# Designing a minibinder for a YhcH/YjgK/YiaL family protein

The target is a YhcH/YjgK/YiaL family protein from a Thermoplasmata archaeon.

Target sequence: MIFDEITHFTMYTPLSRSFKDSFEFLMSRDFALEKPQRYEIGSEGIYAIPQEYTPKKKADRSIESHHKYIDIQFMVEGEEYLGYAYKNNLKSCGYDKEHDTEILTGDITLLPFRKNHFAILFPEDAHMPGVKSSGSTKTVKKIVIKVPVGELLKKDEH

Starting binder: MEREIRFIDEDGEERVADAIRSDDSVFVFYEGDLYVFDPETAEALENGDIDIEEALAKATPVPH

Backbone model:
């Protein structure tokens, strides 16, 4: 997992063209002012999903991983806890191919996920999104970018 | 464990949704969203004791 402030995004753009395109997209506009809609990024199957929701108790959340996509999650407004674990330390309950979602159980570490921070979650990174911070009932605005794993594995031909 | 859940929709029609079961929860993919159900709620839905709208009112949507 990579977890950092958005101001440091240039540390990660050299890792792949897909990350470069994703971070440039994030920097291209103020998503706090944009209406929720699905965005296509480039022509290689990268897309962005704006989300709005109220975080819930840990007990009301799932631990999940994705096999076909890498998540770049960016906190536009508000805050939540993001749960993290290395997938091999967890028990798999099953994988749904249609939704590209594996559900897992086990111990999770909660990280404060605040405005202007991002997480990059690889297929080995299990995560629990949307966990309520103590006493907060505020809605969050978050953007999830889905990067196909095949695009990451392509050599960057600059 | 069964990777599906069968239930009666709001129109009285039998429907099938993808599900993943753990010891403590049933995770149901319904209409593009993921929901966490108690095992008792999932059983009641499968048995026809409650409909999908009643079940969703007791479930929690999960961002994914």
């Amino acid at each position: 997992m990579i977890f950092d402030e958005i101001t440091h995004f240039t540390m990660y753009t050299p890792l792949s063209r897909s990350f470069k395109d994703s971070f440039e997209f994030l920097m291209s506009r103020d998503f706090a002012l944009e209406k929720p809609q699905r965005y296509e990024i480039g022509s290689e199957g990268i897309y962005a999903i704006p989300q709005e929701y109220t975080p819930k108790k840990k007990a009301d959340r799932s631990i999940e991983s994705h096999h076909k996509y890498i998540d770049i999650q960016f906190m536009v407004e508000g805050e939540e806890y993001l749960g993290y674990a290395y997938k091999n330390n967890l028990k798999s309950c099953g994988y749904d191919k249609e939704h590209d979602t594996e559900i897992l159980t086990g111990d999770i570490t909660l990280l404060p996920f605040r405005k202007n921070h991002f997480a990059i979650l690889f297929p080995e990174d299990a995560h629990m999104p949307g966990v309520k911070s103590s006493g907060s009932t505020k809605t969050v605005k978050k953007i999830v970018i889905k990067v196909p794993v095949g695009e990451l594995l392509k050599k960057d031909e600059h | 464990m069964e990777r599906e859940i069968r239930f009666i929709d709001e129109d009285g029609e039998e429907r099938v949704a993808d599900a993943i079961r753990s010891d403590d929860s049933v995770f149901v993919f319904y209409e593009g969203d993921l929901y966490v159900f108690d095992p008792e709620t999932a059983e009641a839905l499968e048995n026809g004791d409650i409909d999908i709208e009643e079940a969703l009112a007791k479930a929690t949507p999960v961002p994914h």

All structures and outcomes here are predictions, with no affinity measurements behind them.

## The binder's strands and tail

Problem: Binder E2 has no steady target contact, S22 grazes target C93, and the tail's H64 grazes target T101. What do the mutations E2→A, S22→A and H64→R do?

Solution: Predicted affinity falls, so the starting design remains the incumbent, the best so far. A22 rests against target C93 and R64 hydrogen-bonds to target H99 and T101, gains that leave the decline unexplained.

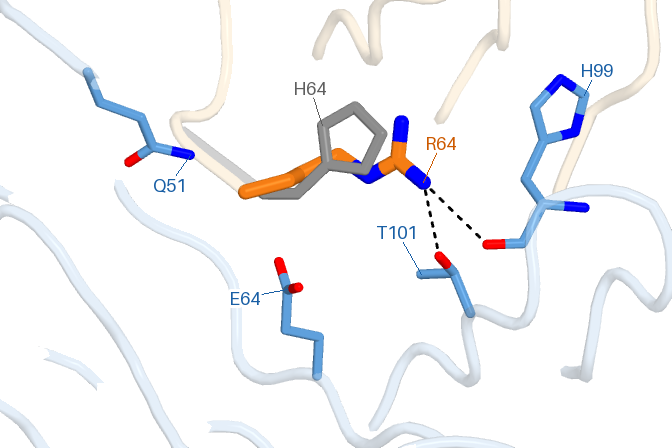
H64→R, with the old side chain gray, the new orange, and target Q51, E64, H99 and T101 blue. Here and below, any dashes link polar atoms that lie close in one sampled model; some don't hold up in repeat predictions, and the text doesn't count them.

Problem: On strands 3 and 4, binder F27 lies against target S62 and I103, which L34 only brushes. How does a candidate with E2→A, F27→H and L34→M fare?

Solution: It is predicted to be harmless but no better, and is not kept. H27 adds a hydrogen bond to target S62, and M34 packs against target T101 and I103.

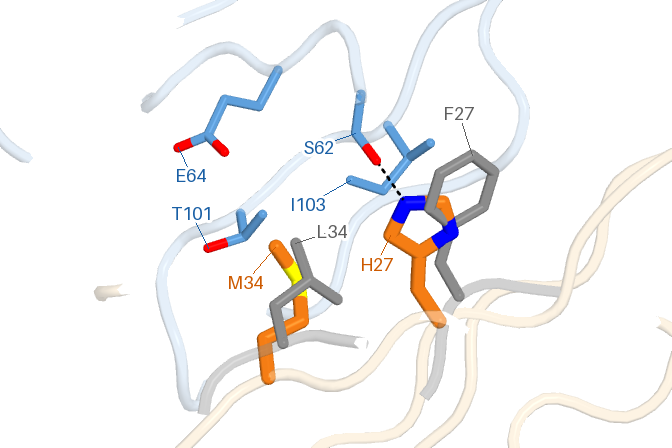
F27→H and L34→M beside target S62, T101 and I103.

Problem: Binder R3 and P61 hydrogen-bond to target Y95 and R61 respectively, while D18 sits near the like charges of target D96 and E98. What follows from R3→Q, D18→I, F27→L and P61→K?

Solution: Predicted affinity falls sharply. No reliable binding arrangement emerges, so contacts cannot identify the cause.

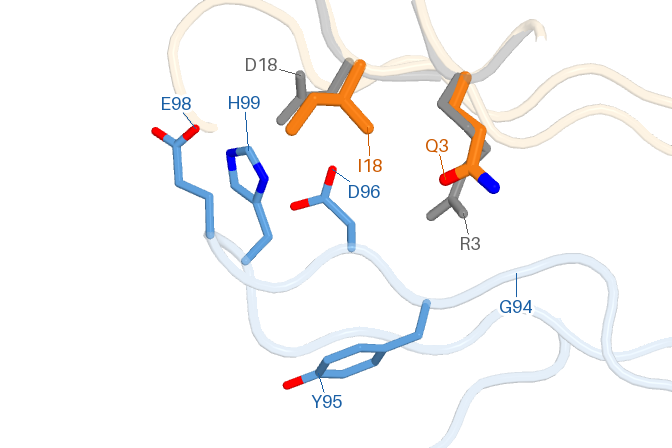
D18→I and R3→Q, overlaid on the incumbent's pose, near target Y95, D96 and E98.

Problem: On strand 2, binder I20 nestles among target C93, G94, Y95 and I103; the tail's P63 touches target Y53 and R61. What about I20→M, P61→L and P63→L?

Solution: They are predicted to be very harmful, leaving the binder's placement uncertain. Losing two rigid prolines may loosen the tail.

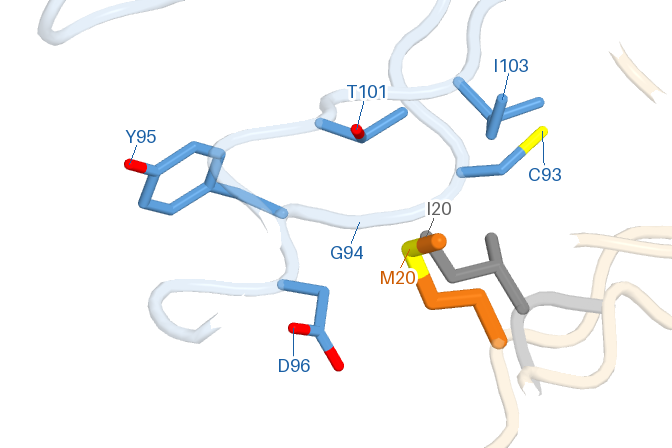
I20→M among target C93, G94, Y95 and I103.

Problem: Binder T60 touches target K56 and D60, next to P61's backbone bond. What comes of R3→K, T60→D and P61→Q?

Solution: The set is expected to reduce affinity. The new aspartate forms salt bridges with target K56 and R61, and Q61 keeps the backbone bond, but K3 loses target Y95. That loss or a floppier tail may outweigh the charge pairing.

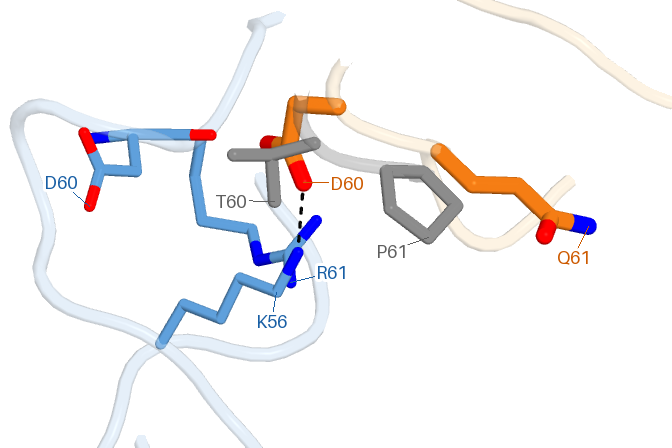
T60→D and P61→Q beside target K56, D60 and R61.

Problem: On strand 4, binder V36 skims target D60 and R61. What if V36→R joins the previously tried F27→H and H64→R?

Solution: Predicted affinity rises, and all three enter the incumbent. H27 hydrogen-bonds to target S62 while preserving ring packing, which plausibly suits this partly polar patch. R64's backbone bonds to target Q51, and R36 makes only glancing contact. No single mutation can claim the credit.

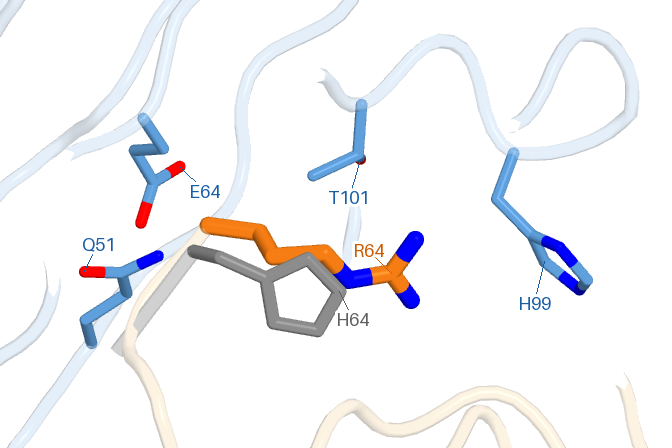
H64→R near target Q51, E64, H99 and T101.

Problem: Binder R3 now lacks a steady partner, L34 brushes target T101 and I103, and P61 bonds to target R61. How do R3→L, L34→M and P61→Y fare?

Solution: They are predicted to be helpful and carry forward. M34 settles onto target T101 and I103, while Y61 keeps the backbone bond and meets target Y53. Binder M1 and E2 also gain bonds to the target backbone. Fuller packing probably contributes.

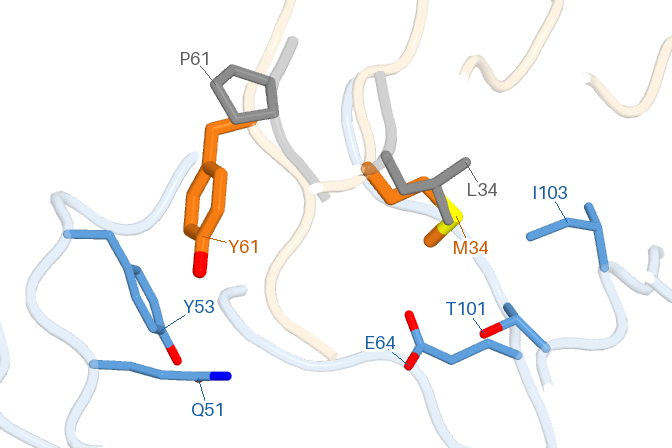
L34→M and P61→Y near target Y53, T101 and I103.

## Around target D96 and S62

Problem: Binder D18 leans on target D96; R21 grazes target C93, and S22 packs against it. What happens with D18→Y, R21→M and S22→L?

Solution: Predicted affinity falls steeply, although Y18 bonds to target Y95's backbone and L22 reaches target I103 and T105. Binder Y61 leaves target Y53, so the added bulk may shift the binder.

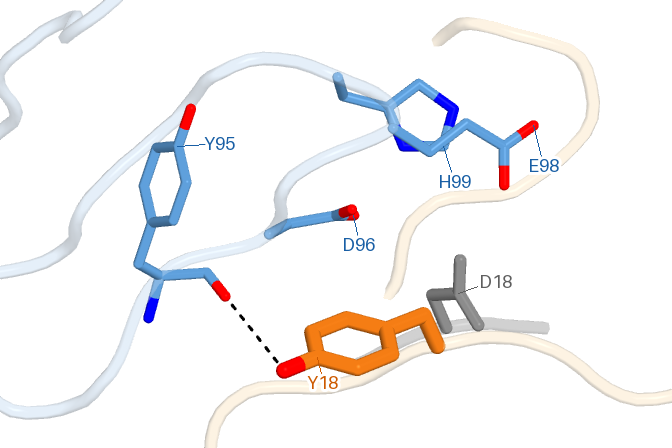
D18→Y beside target Y95, D96, E98 and H99.

Problem: In the incumbent, R36 hydrogen-bonds to target R61 and S62, Y61 touches target Y53, and D18 faces target D96. What do D18→N, R36→Y and Y61→L bring?

Solution: This candidate is expected to reduce affinity. N18 hydrogen-bonds to target D96, but Y36 and L61 hardly reach the target. Their lost contacts probably outweigh any relief of charge repulsion.

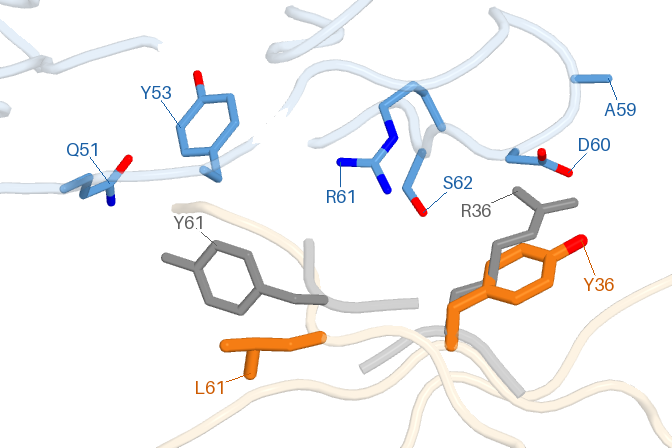
R36→Y and Y61→L near target Y53, R61 and S62.

Problem: Binder V62 grazes target S62, a partner of R36, while I20 covers the patch around target G94. Where do I20→M, R36→N and V62→N lead?

Solution: Predicted affinity falls. N62 bonds to target S62 and N36 to target D60's backbone, but M20 loses target C93. The new bonds may be poor compensation for the arginine's bonds and isoleucine's fit.

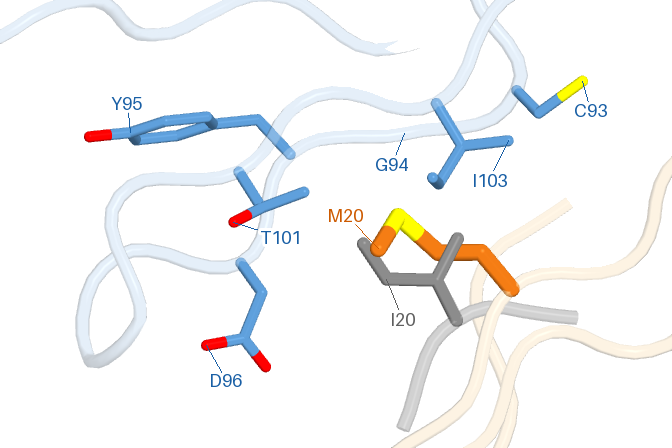
I20→M beside target C93, G94, Y95 and I103.

Problem: Binder R64 now bonds to target H99 and K146 and touches T101; L3 has no steady partner. What results from L3→A, I20→L, R36→V and R64→Q?

Solution: The combination is predicted to be harmful. Q64 bonds to target E64, Q73, T101 and H127, but L20 slips off target C93 and valine cannot replace R36's hydrogen bonds. These losses may dominate.

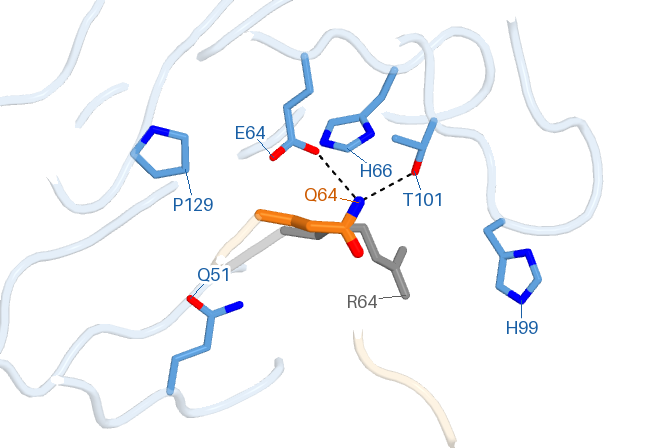
R64→Q near target Q51, E64, H99 and T101.

Problem: Binder E2 touches target G94 and Y95, as does I20, and H27 bonds to target S62. What about E2→D, I20→R, H27→Q and R64→Y?

Solution: Predicted affinity drops greatly, with no dependable model of the complex. Putting a charge into I20's largely nonpolar seat is one plausible cause.

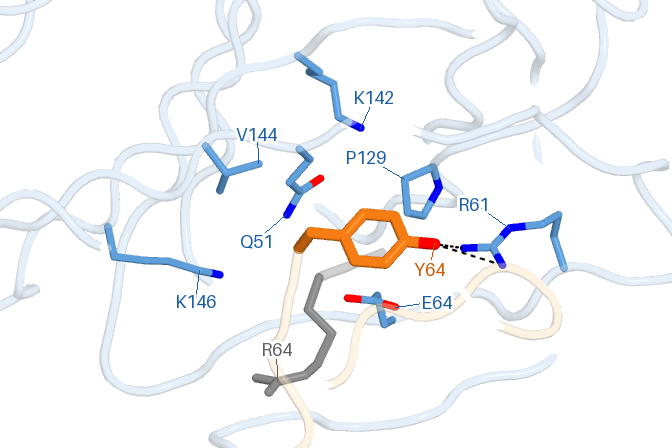
R64→Y near target Q51, E64, V144 and K146.

Problem: On strand 3, binder F29 lies across target D96, H99 and T101, near H27. How does a candidate with E2→N, H27→Y, F29→W and R36→M compare?

Solution: Its predicted affinity is lower. W29 keeps the same partners, while Y27 and M36 make packing contacts without hydrogen-bonding to target S62. That serine seems to prefer polar partners that fit its geometry.

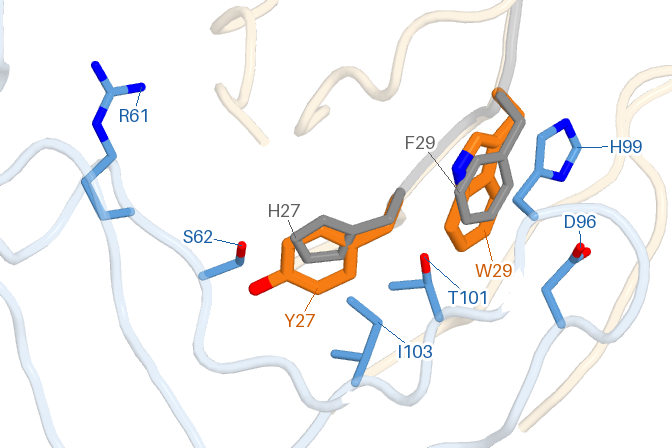
F29→W and H27→Y near target S62, D96, H99 and I103.

## Around target Q51 and Y53

Problem: Binder E2 bonds to target Y95, S22 touches target C93, R64 reaches target H99, and loop residue D11 has no steady contact. What follows from E2→A, D11→N, S22→A and R64→Q?

Solution: They are expected to enhance affinity and join the incumbent. A2 loses its bond, N11 stays uninvolved, and A22 retains target C93. Q64 bonds to target Q51, Q73 and K146 and touches V144, while binder Y61 gains a bond to target Q51. A better-seated tail may explain it, though R64→Q also appears in an earlier losing candidate.

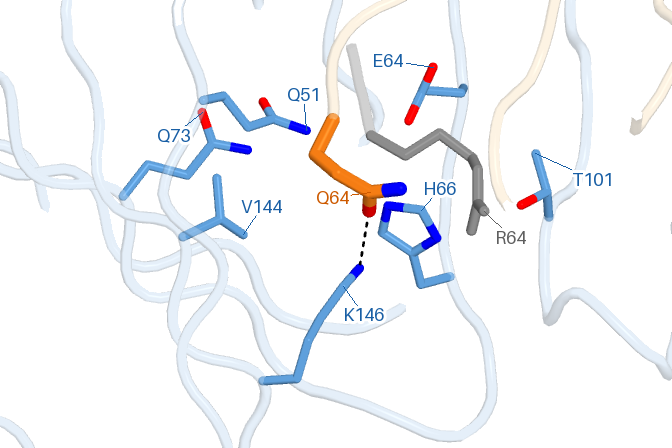
R64→Q among target Q51, Q73, V144 and K146.

Problem: Binder M34 covers target T101 and I103, while Y61 and Q64 both bond to target Q51. What do M34→Q, Y61→L and Q64→F do?

Solution: They are expected to reduce affinity greatly, and the binder finds no convincing position. Losing nonpolar packing at 34 and polar side chains in the tail could both matter.

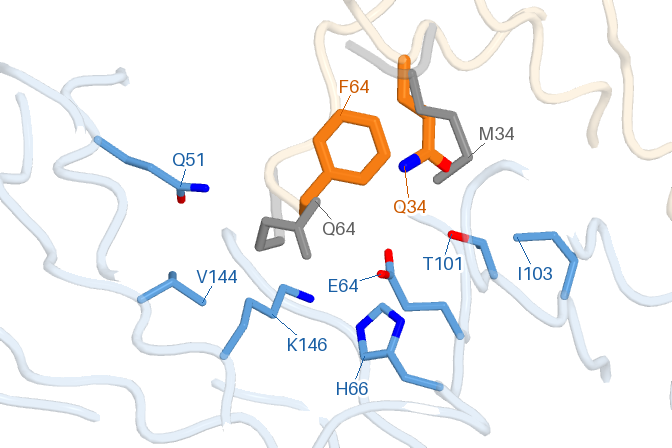
Q64→F and M34→Q near target Q51, T101, I103 and K146.

Problem: Binder D18 touches target D96 and H99, H27 and R36 bond to target S62, and Y61 meets target Y53. What of D18→T, H27→L, R36→H and Y61→K?

Solution: Predicted affinity plunges, and the new contacts are uncertain. Leucine's side chain cannot hydrogen-bond, and lysine may repel target R61.

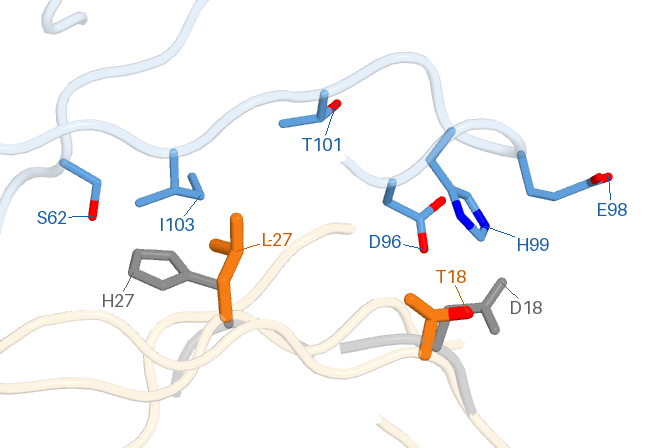
D18→T and H27→L, overlaid on the incumbent's pose, near target S62, D96 and I103.

Problem: Binder E43, in the helix, lacks steady contact, unlike the hydrogen-bonding H27, Y61 and Q64. How do H27→I, E43→A, Y61→K and Q64→I fare?

Solution: They are predicted to be severely harmful. No trustworthy pose results, perhaps because polar partners for target S62 and Q51 are replaced together.

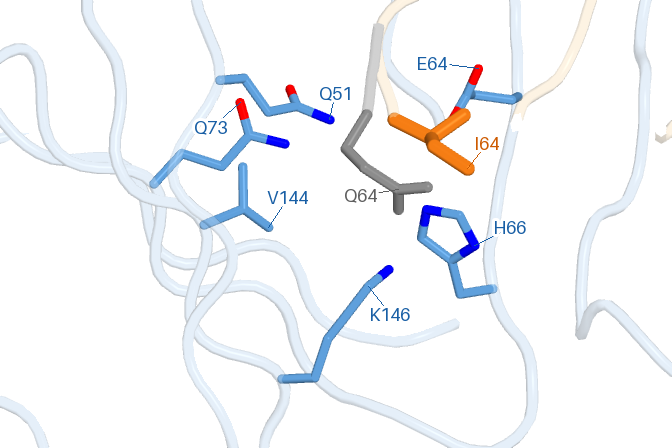
Q64→I, overlaid on the incumbent's pose, near target Q51, Q73 and K146.

Problem: Binder D18 still faces target D96, while R36 now also touches target D60 and Y61 bonds to target Q51. What do D18→N, R36→Y and Y61→L do in this incumbent?

Solution: Predicted affinity falls sharply. N18 bonds to target D96 and E98, but Y36 merely skims the surface and L61 keeps only its backbone bond. The larger penalty may reflect having more to lose at 36 and 61.

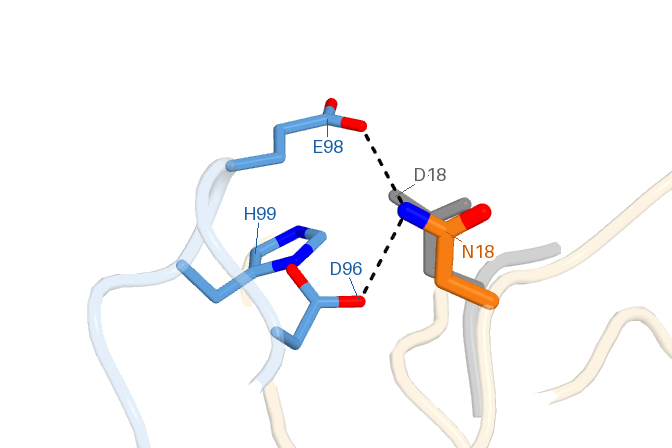
D18→N beside target D96, E98 and H99.

Problem: Binder I20 spans target C93 through D96 and I103, with R36 against target S62 and Y61 against target Y53. What comes of I20→F, R36→Q and Y61→I?

Solution: A large loss of affinity is predicted, with no credible placement. Phenylalanine may crowd I20's seat while the other mutations remove useful contacts.

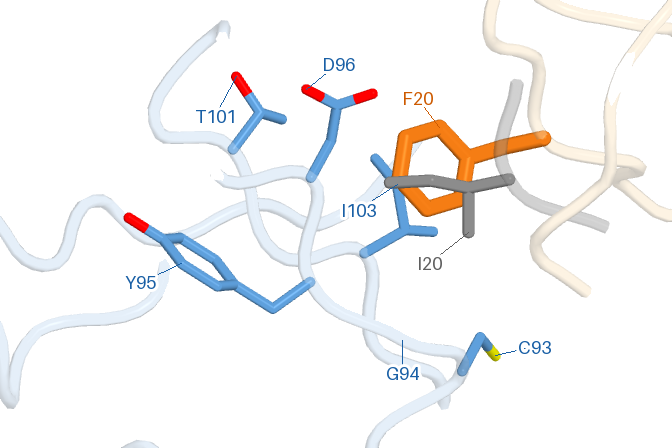
I20→F among target C93, Y95, D96 and I103.

## The whole interface

The best design is the incumbent formed by E2→A, D11→N, S22→A and R64→Q, which also carries R3→L, F27→H, L34→M, V36→R and P61→Y. Its predicted affinity is far above the starting binder's, and its interface is modelled with confidence.

Final binder: MALEIRFIDENGEERVADAIRADDSVHVFYEGDMYRFDPETAEALENGDIDIEEALAKATYVPQ

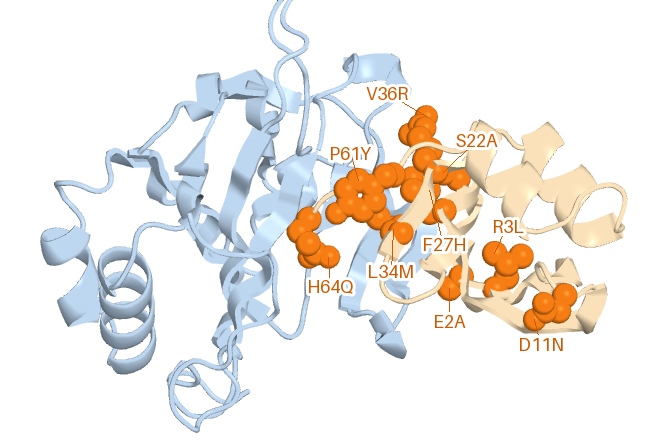
The final complex, with the target pale blue, the binder pale orange and side chains that differ from the start as orange spheres.

The predictions favor a nonpolar center: binder I20 against target C93 through D96 and I103, F29 over target H99 and T101, and M34 on target T101 and I103. At its edge, a small residue at 22 and the backbone of M1 meet target C93. Around the center they favor hydrogen bonding, with H27 and R36 engaging target S62. The favored tail has aromatic Y61 and rigid P63 against target Y53, and polar Q64 by target Q51 and K146.

Because mutations come in groups, the warnings are inferences. The predictions disfavor replacing I20, R36 or Y61, putting aliphatic side chains at 27, and putting hydrophobic ones at 64. Even D18, despite its like-charged neighbor on the target, is never replaced in an improved candidate, so the predictions favor preserving established contacts over trading them for an attractive new bond.